The site considered here, on the fucolectin tachylectin-4 pentraxin-1 domain-containing protein of Pinctada imbricata, poses a problem of mixed chemistry. A binder has to cover hydrophobic side chains and exposed strand backbone while accommodating the lysines, arginine and acidic residues around them. All structures here are computed, so every effect on binding is a prediction and none is a measurement.

Target sequence: MFETYYHTHLGNMSNLAYKKLTLQSSTFQNKRGRILSSDKAVDGINITNNEVHSCASTMEEARPYWYVDLGQEYCLKYVEIANRGDCCAQRLHDVEVTVAGHYKDFKKLCGFFKGPGTAGQIVVLNCPLKTKGRYVKIQIVDGIENFLTLCEVRVIGK

Starting minibinder, 71 residues: MVFTPEELAALAEKKKSMPQEAFAEIIEEMSDKLGNSPDTPDDRRIRKILYYLSQPPGGDEAAAEEIKALQ

Here is the predicted structure of the unmutated complex.
């Protein structure tokens, strides 16, 4: 009996964020031209060692953010964030996950992670009941200037 | 401050006597109102309180702690 309880009881829920359009507030690029673009968070690869497979990352800045356009409104159940595992895991803290409908107004909270994150942590944040959204935004909302680094983001819903 | 600590404490108490779907509608309405306010530290704390109250069984203690911190 190896079926997960969630899969059996939740029907055909899926990762709505897979290869969807993304944007982030800034994009880190190292001197060798490696670009930690926003789409790295939705490429379906759960490797958290940034030296093995690139994560998405902003530059160091106040209140850095990332969002995905799911393409339409869905019923949202939870969000998973794969935290960086090769260093700097504690950067993930005071993270808001907000959602928006047709307009990108991001008024509704779908998750909050106090942190600090641990290396390679899979953070699971349950949306409130009846949460619907088209856009999902992840933002560090407190503390000093920081990098937002997201190795994978899954948005589970239907 | 869009919601007072007293209003939030009353909301937490109301949660105990409401069906989950009805309470979720209240949370959604309050979240909409909060989204129109400036993003002050108090507003961010209130957003966390609403989120914690929206979580069935584990959020109530965290919400209570955050409500105390508004004072």
């Amino acid at each position: 009996m190896f079926e997960t309880y969630y899969h059996t009881h939740l029907g055909n829920m899926s990762n709505l964020a897979y290869k969807k359009l993304t944007l982030q507030s800034s994009t880190f690029q190292n001197k060798r031209g490696r670009i930690l673009s926003s789409d790295k968070a939705v490429d379906g690869i759960n490797i958290t060692n940034n030296e093995v497979h690139s994560c998405a990352s902003t530059m160091e800045e106040a209140r850095p953010y990332w969002y995905v356009d799911l393409g339409q409104e869905y019923c949202l159940k939870y969000v998973e964030i794969a935290n960086r595992g090769d260093c700097c895991a504690q950067r993930l803290h005071d993270v808001e996950v907000t959602v928006a409908g047709h307009y990108k107004d991001f008024k509704k909270l779908c998750g909050f992670f106090k942190g600090p994150g641990t290396a390679g942590q899979i953070v699971v944040l349950n949306c409130p009941l009846k949460t619907k959204g088209r856009y999902v935004k992840i933002q560090i909302v407190d503390g000093i200037e920081n990098f937002l680094t997201l190795c994978e983001v899954r948005v589970i819903g239907k | 401050m869009v919601f007072t600590p007293e209003e939030l404490a009353a909301l937490a108490e109301k949660k105990k006597s409401m069906p989950q779907e009805a309470f979720a509608e209240i949370i959604e309405e309050m979240s909409d109102k909060l989204g129109n306010s400036p993003d002050t530290p108090d507003d961010r704390r209130i957003r966390k309180i609403l989120y914690y109250l929206s979580q069935p069984p584990g959020g109530d203690e965290a919400a209570a702690e955050e409500i105390k911190a508004l004072q």

The binder's third helix lies across the hydrophobic patch, with Y51 against the target's L109, C110, G111, F112 and P128 and hydrogen-bonded to the backbone of target N126. Its second helix meets target K108, L129 and K130. Each mutant is made from the working design, the best so far, and compared with it. All changes are in the binder.

Y51W, in the third helix, is predicted to bind about as well as the starting design. Tryptophan covers the same target residues as tyrosine, keeps the bond to the N126 backbone and adds one to the backbone of target C110. Binder D32 and S37 also pick up polar contacts with target K108 and K107, respectively. The extra contacts bring no evident net gain, and tyrosine stays.

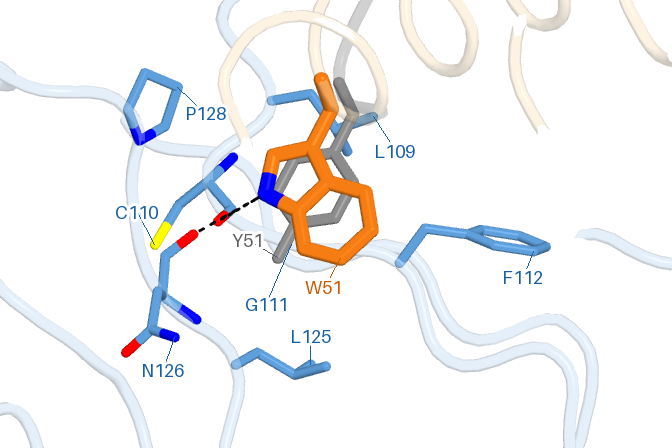
Y51W beside target L109 to F112, N126 and P128, with the old side chain gray, the new one orange and target residues blue. Here and below, any dashes link polar atoms that lie close in one sampled model; the text goes by what most predictions agree on, which may be fewer bonds.

K48R, one turn earlier on that helix, is computed to be favorable. Both side chains rest against target F112, so the contacts alone do not explain the gain. Arginine keeps the positive charge but spreads it over a flat guanidinium group, which may suit an aromatic ring better than the compact tip of lysine does. R48 enters the working design.

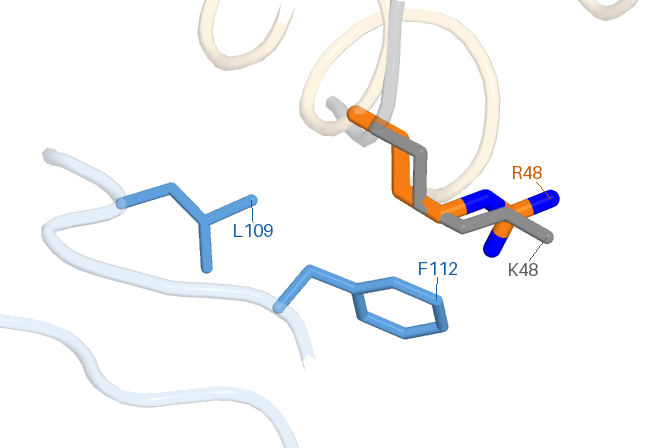
K48R with target L109 and F112.

The Y51R mutant is expected to be a much weaker binder. It cannot be placed reliably on the target, so there are no new contacts to interpret. A likely difficulty is that a charge now replaces the ring that covered the hydrophobic patch, where shedding water would be costly. The change is dropped.

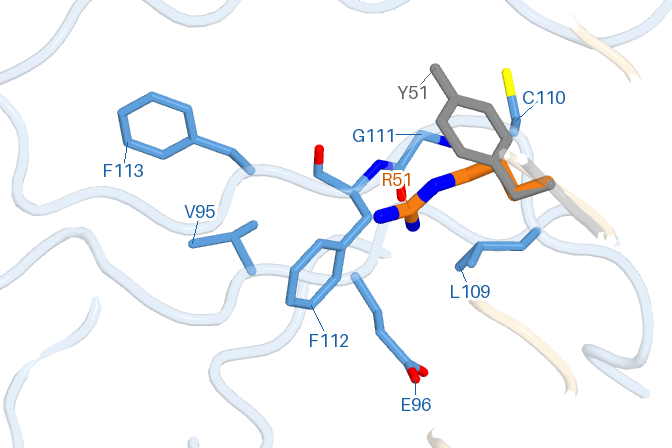
Y51R laid onto the earlier design's pose, near target E96 and L109 to F113.

G35W+Y51L is predicted to bind far worse. In the loop before the third helix, W35 leans on target K107, which glycine only grazed. L51 still reaches target L109, G111, F112 and P128 but loses C110 and the N126 hydrogen bond, and binder R47 comes off target L109. Leucine may fill the patch poorly, or the loop may need glycine's flexibility; this pair cannot separate the two. Neither change is kept.

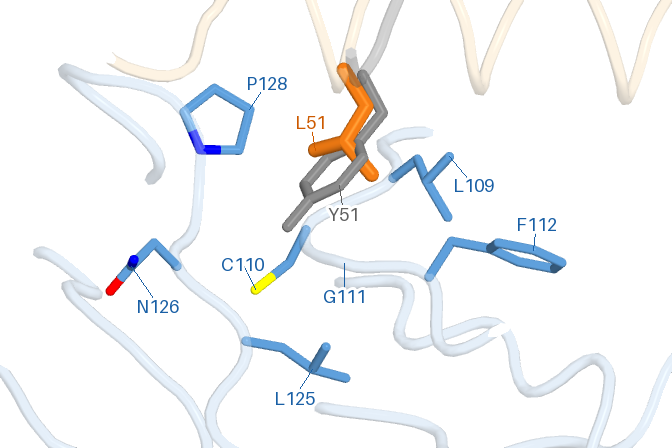
Y51L with target L109 to F112, N126 and P128.

R47L+Q55R is computed to be strongly unfavorable. On the third helix, R47 formed a salt bridge with target E96 while lying against L109; leucine touches target K107 and L109 but cannot pair with the acid. In the following loop, R55 gives up glutamine's hydrogen bond to the target N126 backbone. Binder R44 takes over the pairing with E96, while binder D39 loses its bridge to target R63. Either change could be responsible, and both are discarded.

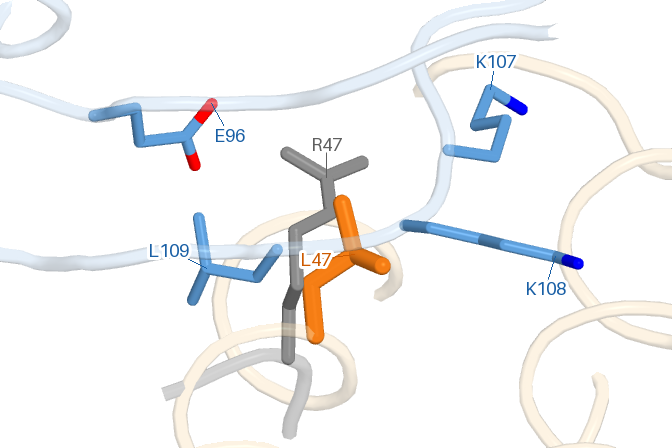
R47L with target E96, K107, K108 and L109.

With E25S+N36S, predicted binding is essentially unchanged. Serine at 25, in the second helix, gives up the salt bridge to target K130, and serine at loop position 36 trades a hydrogen bond to target K107 for contact with D105. The bridge from binder D39 to target R63 also goes, while binder R44 and R47 gain hydrogen bonds to the target backbone at V141 and F106. These outer polar contacts seem exchangeable, perhaps because water competes for them. The working design stays as it is.

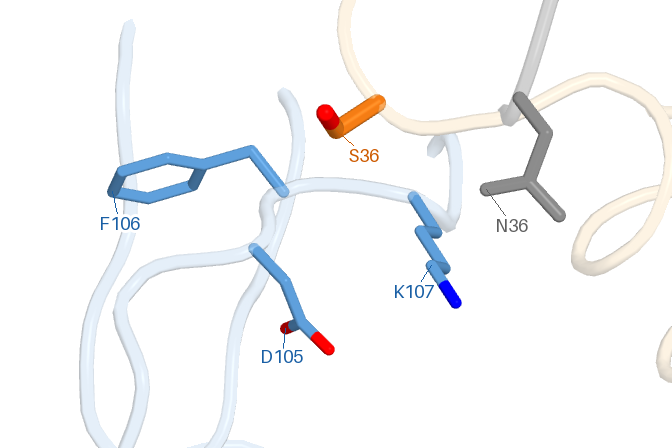
N36S near target D105, F106 and K107, with the old binder laid onto the new pose.

Y51M is predicted to bind much worse. Methionine reaches target L109, C110, G111 and P128, but neither touches F112 nor bonds to the N126 backbone. New contacts from binder R48 to target L109 and from binder P56 to target L129 do not compensate. Hydrophobicity alone appears insufficient here, and Y51 remains.

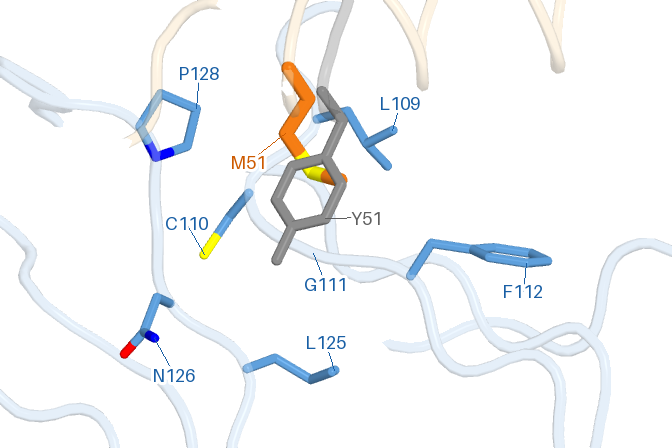
Y51M with target L109 to F112, N126 and P128.

Y51F is expected to give a far weaker binder. The ring still lies on target L109 through F112, but the N126 hydrogen bond and the P128 contact are gone. Since phenylalanine is tyrosine without the hydroxyl, this is a clean comparison. It suggests that the hydroxyl both satisfies the target backbone and holds the ring in position. The working design keeps tyrosine.

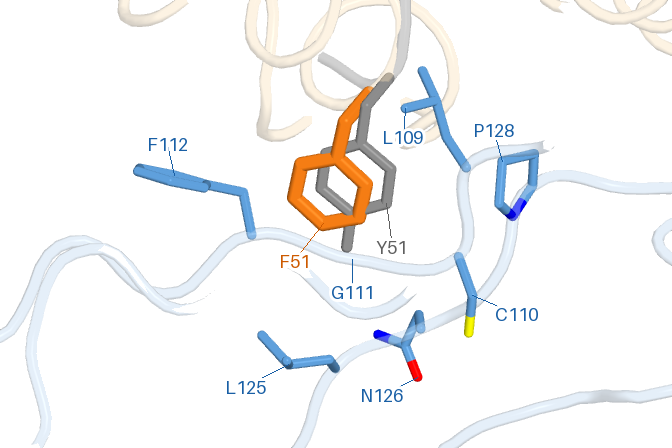
Y51F with target L109 to F112, N126 and P128.

R48L is computed to be unfavorable. Leucine still touches target F112, and binder R47 gains a bond to the target K107 backbone, but the salt bridges from binder E28 to target K108 and from binder D39 to target R63 are lost. Simply touching F112 is apparently not all that arginine offers; its reach, flat end or charge may help seat the helix. R48 is retained.

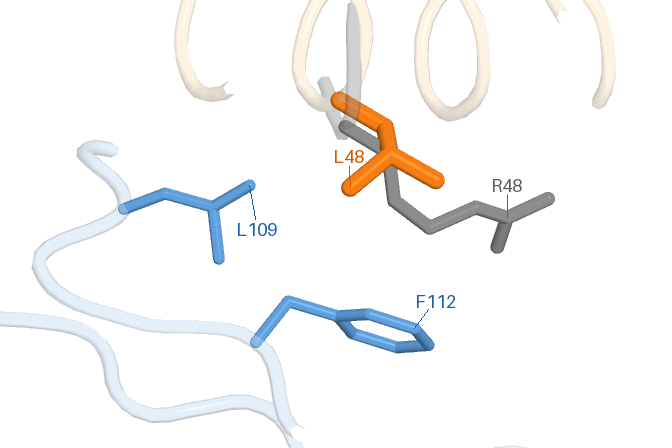
R48L with target L109 and F112.

For Y51K, the prediction is much worse binding. No dependable bound arrangement emerges to compare with tyrosine's packing and hydrogen bond. As with arginine, the probable cause is a flexible, charged side chain on a largely nonpolar surface, and being able to donate a hydrogen bond does not rescue it. The mutant is set aside.

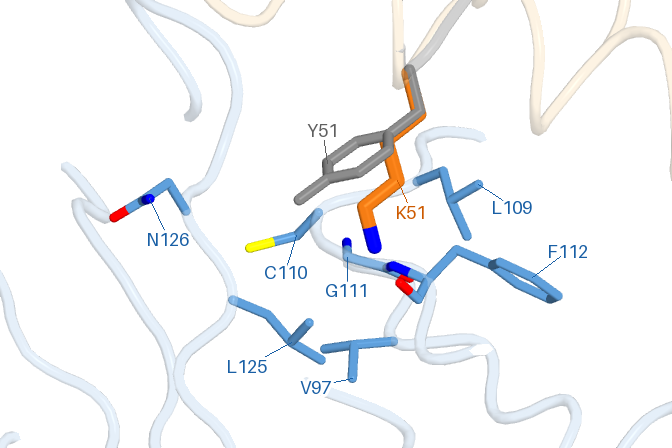
Y51K laid onto the earlier design's pose, near target V97, L109 to F112 and N126.

R48D is expected to make the binder much weaker. Where arginine lay against target F112, the model now leaves the binder's placement uncertain. Aspartate is short, reverses the charge and is a poor helix former, any of which could contribute. The change is not kept.

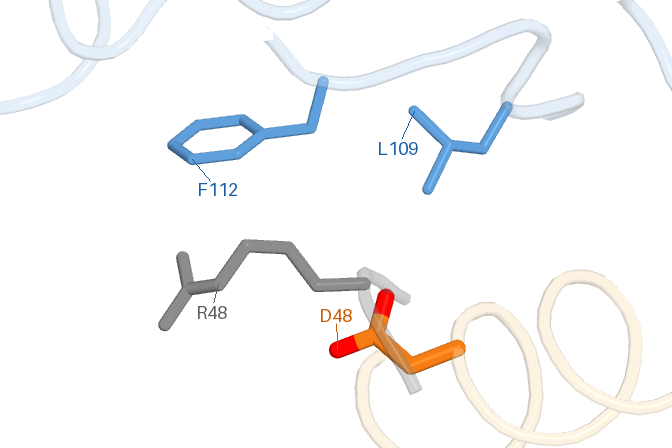
R48D with target L109 and F112.

R48P is computed to be highly unfavorable. Proline maintains contact with target F112, though neighboring binder R47 loses its hold on target L109. Proline lacks the backbone NH that a helix uses for hydrogen bonding, so it plausibly distorts the segment carrying R47 and Y51. Arginine stays at 48.

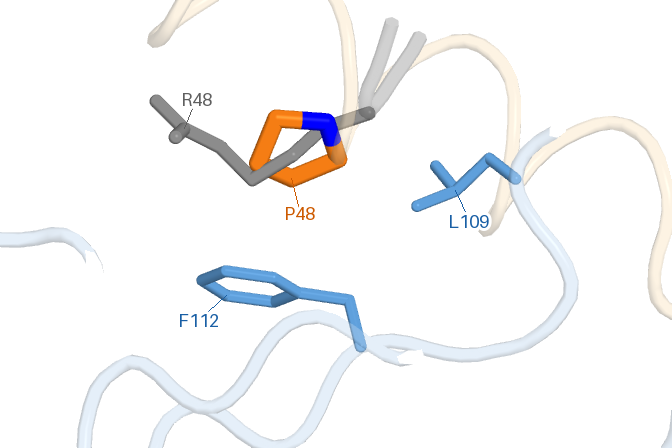
R48P with target L109 and F112.

R44V+Y52E, both in the third helix, is predicted to bind far worse. Valine removes a positive charge close to target R63, but also gives up arginine's contact with target V141 and only brushes E96. Y52 lightly touched target F112, whereas glutamate finds no lasting partner, and the bridge from binder D39 to target R63 disappears. Any relief of repulsion seems outweighed, though the cost cannot be assigned to either change alone. Both are dropped.

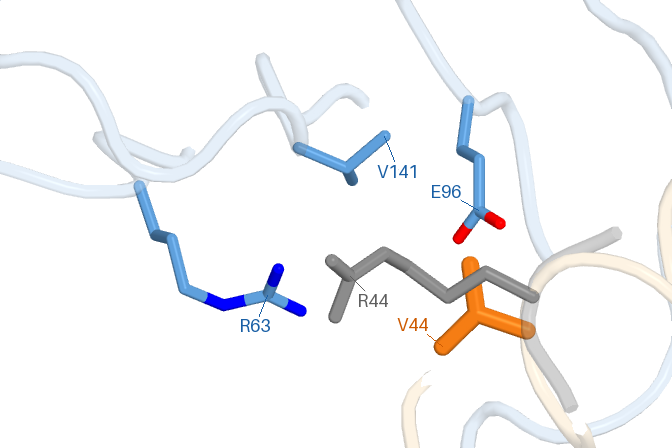
R44V with target R63, E96 and V141.

The T4S+S37Q mutant is expected to be a stronger binder. Both positions lie in loops, and neither holds a consistent contact with the target before or after. Binder N36, next to the new glutamine, gains a hydrogen bond to the backbone of target D105. A shift in that loop is possible, but the contacts offer no direct explanation and neither change is tested alone. Both join the working design.

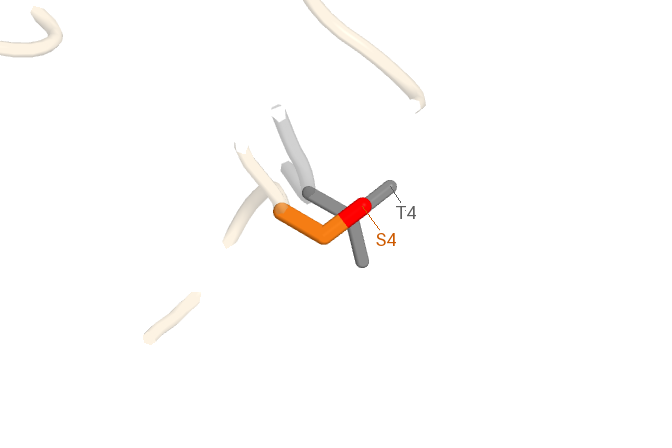
T4S, with no target residue close enough to be drawn.

G35A+Y51W is computed to be strongly unfavorable. Alanine, like glycine, only skims target K107. Tryptophan keeps tyrosine's contacts and adds target L125 and a bond to the C110 backbone. Elsewhere, binder E25 pairs with target K130 and binder D32 replaces E28 as the partner of target K108, while binder N36 and R44 lose their contacts with target D105 and V141. Gains around the larger ring may come at the expense of fit elsewhere. Neither change is carried forward.

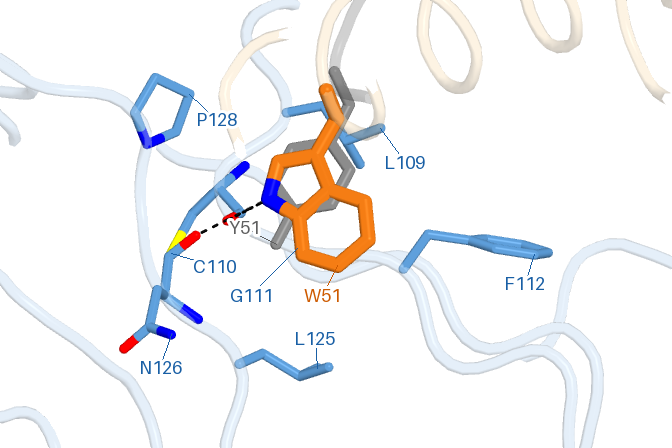
Y51W with target L109 to F112, L125, N126 and P128.

Y51W alone, now in the design carrying S4, Q37 and R48, is predicted to bind worse. Tryptophan again adds target L125 and the C110 backbone bond, and binder D32 pairs with target K108, but binder N36 loses its bond to target D105. A change that was neutral in the starting design thus carries a cost here, perhaps because there is now a loop contact to lose. The penalty is smaller than with G35A included, which suggests that alanine does harm of its own. Y51 stays.

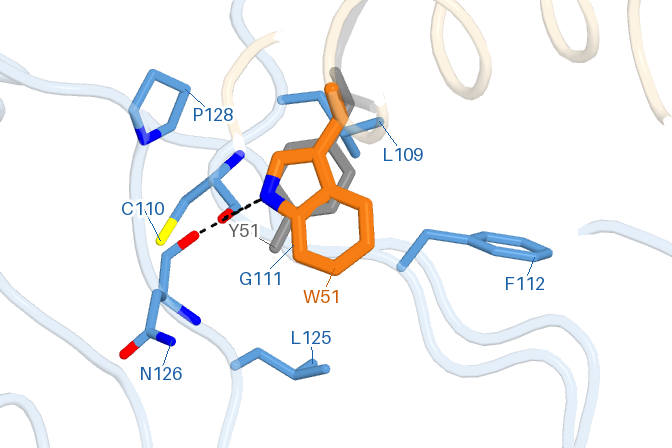
Y51W with target L109 to F112, L125, N126 and P128.

The best design overall is T4S+S37Q+K48R. It is predicted to bind far better than the start, and its interface is modeled with confidence.

Final sequence: MVFSPEELAALAEKKKSMPQEAFAEIIEEMSDKLGNQPDTPDDRRIRRILYYLSQPPGGDEAAAEEIKALQ

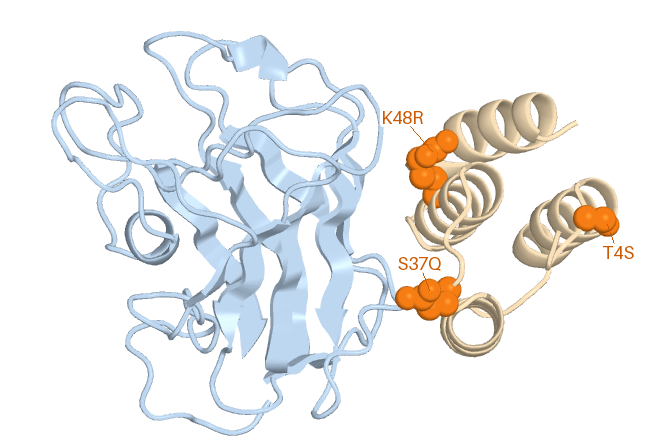
The whole final complex, with the target pale blue, the binder pale orange and the side chains that differ from the start as orange spheres.

The predictions favor a binder whose third helix presents an aromatic ring with a hydrogen-bond donor at position 51, covering target L109 to F112 and P128 while bonding to the N126 backbone. Tyrosine serves best, and tryptophan matches it only in the starting background. At 48 they favor arginine against target F112, ahead of lysine or leucine. They also support keeping binder R47 paired with target E96, Q55 at the target N126 backbone and R44 beside target V141, although that evidence comes from paired changes. In the loops, they favor glycine at 35 and the combination of S4 and Q37, while positions 25 and 36 together tolerate serine.

The choices to avoid, by these predictions, are a positive charge or a purely nonpolar side chain at 51, and aspartate or proline at 48. Extra bulk at 51 earns nothing merely by adding contacts, since it appears to need the rest of the interface to stay in place around it.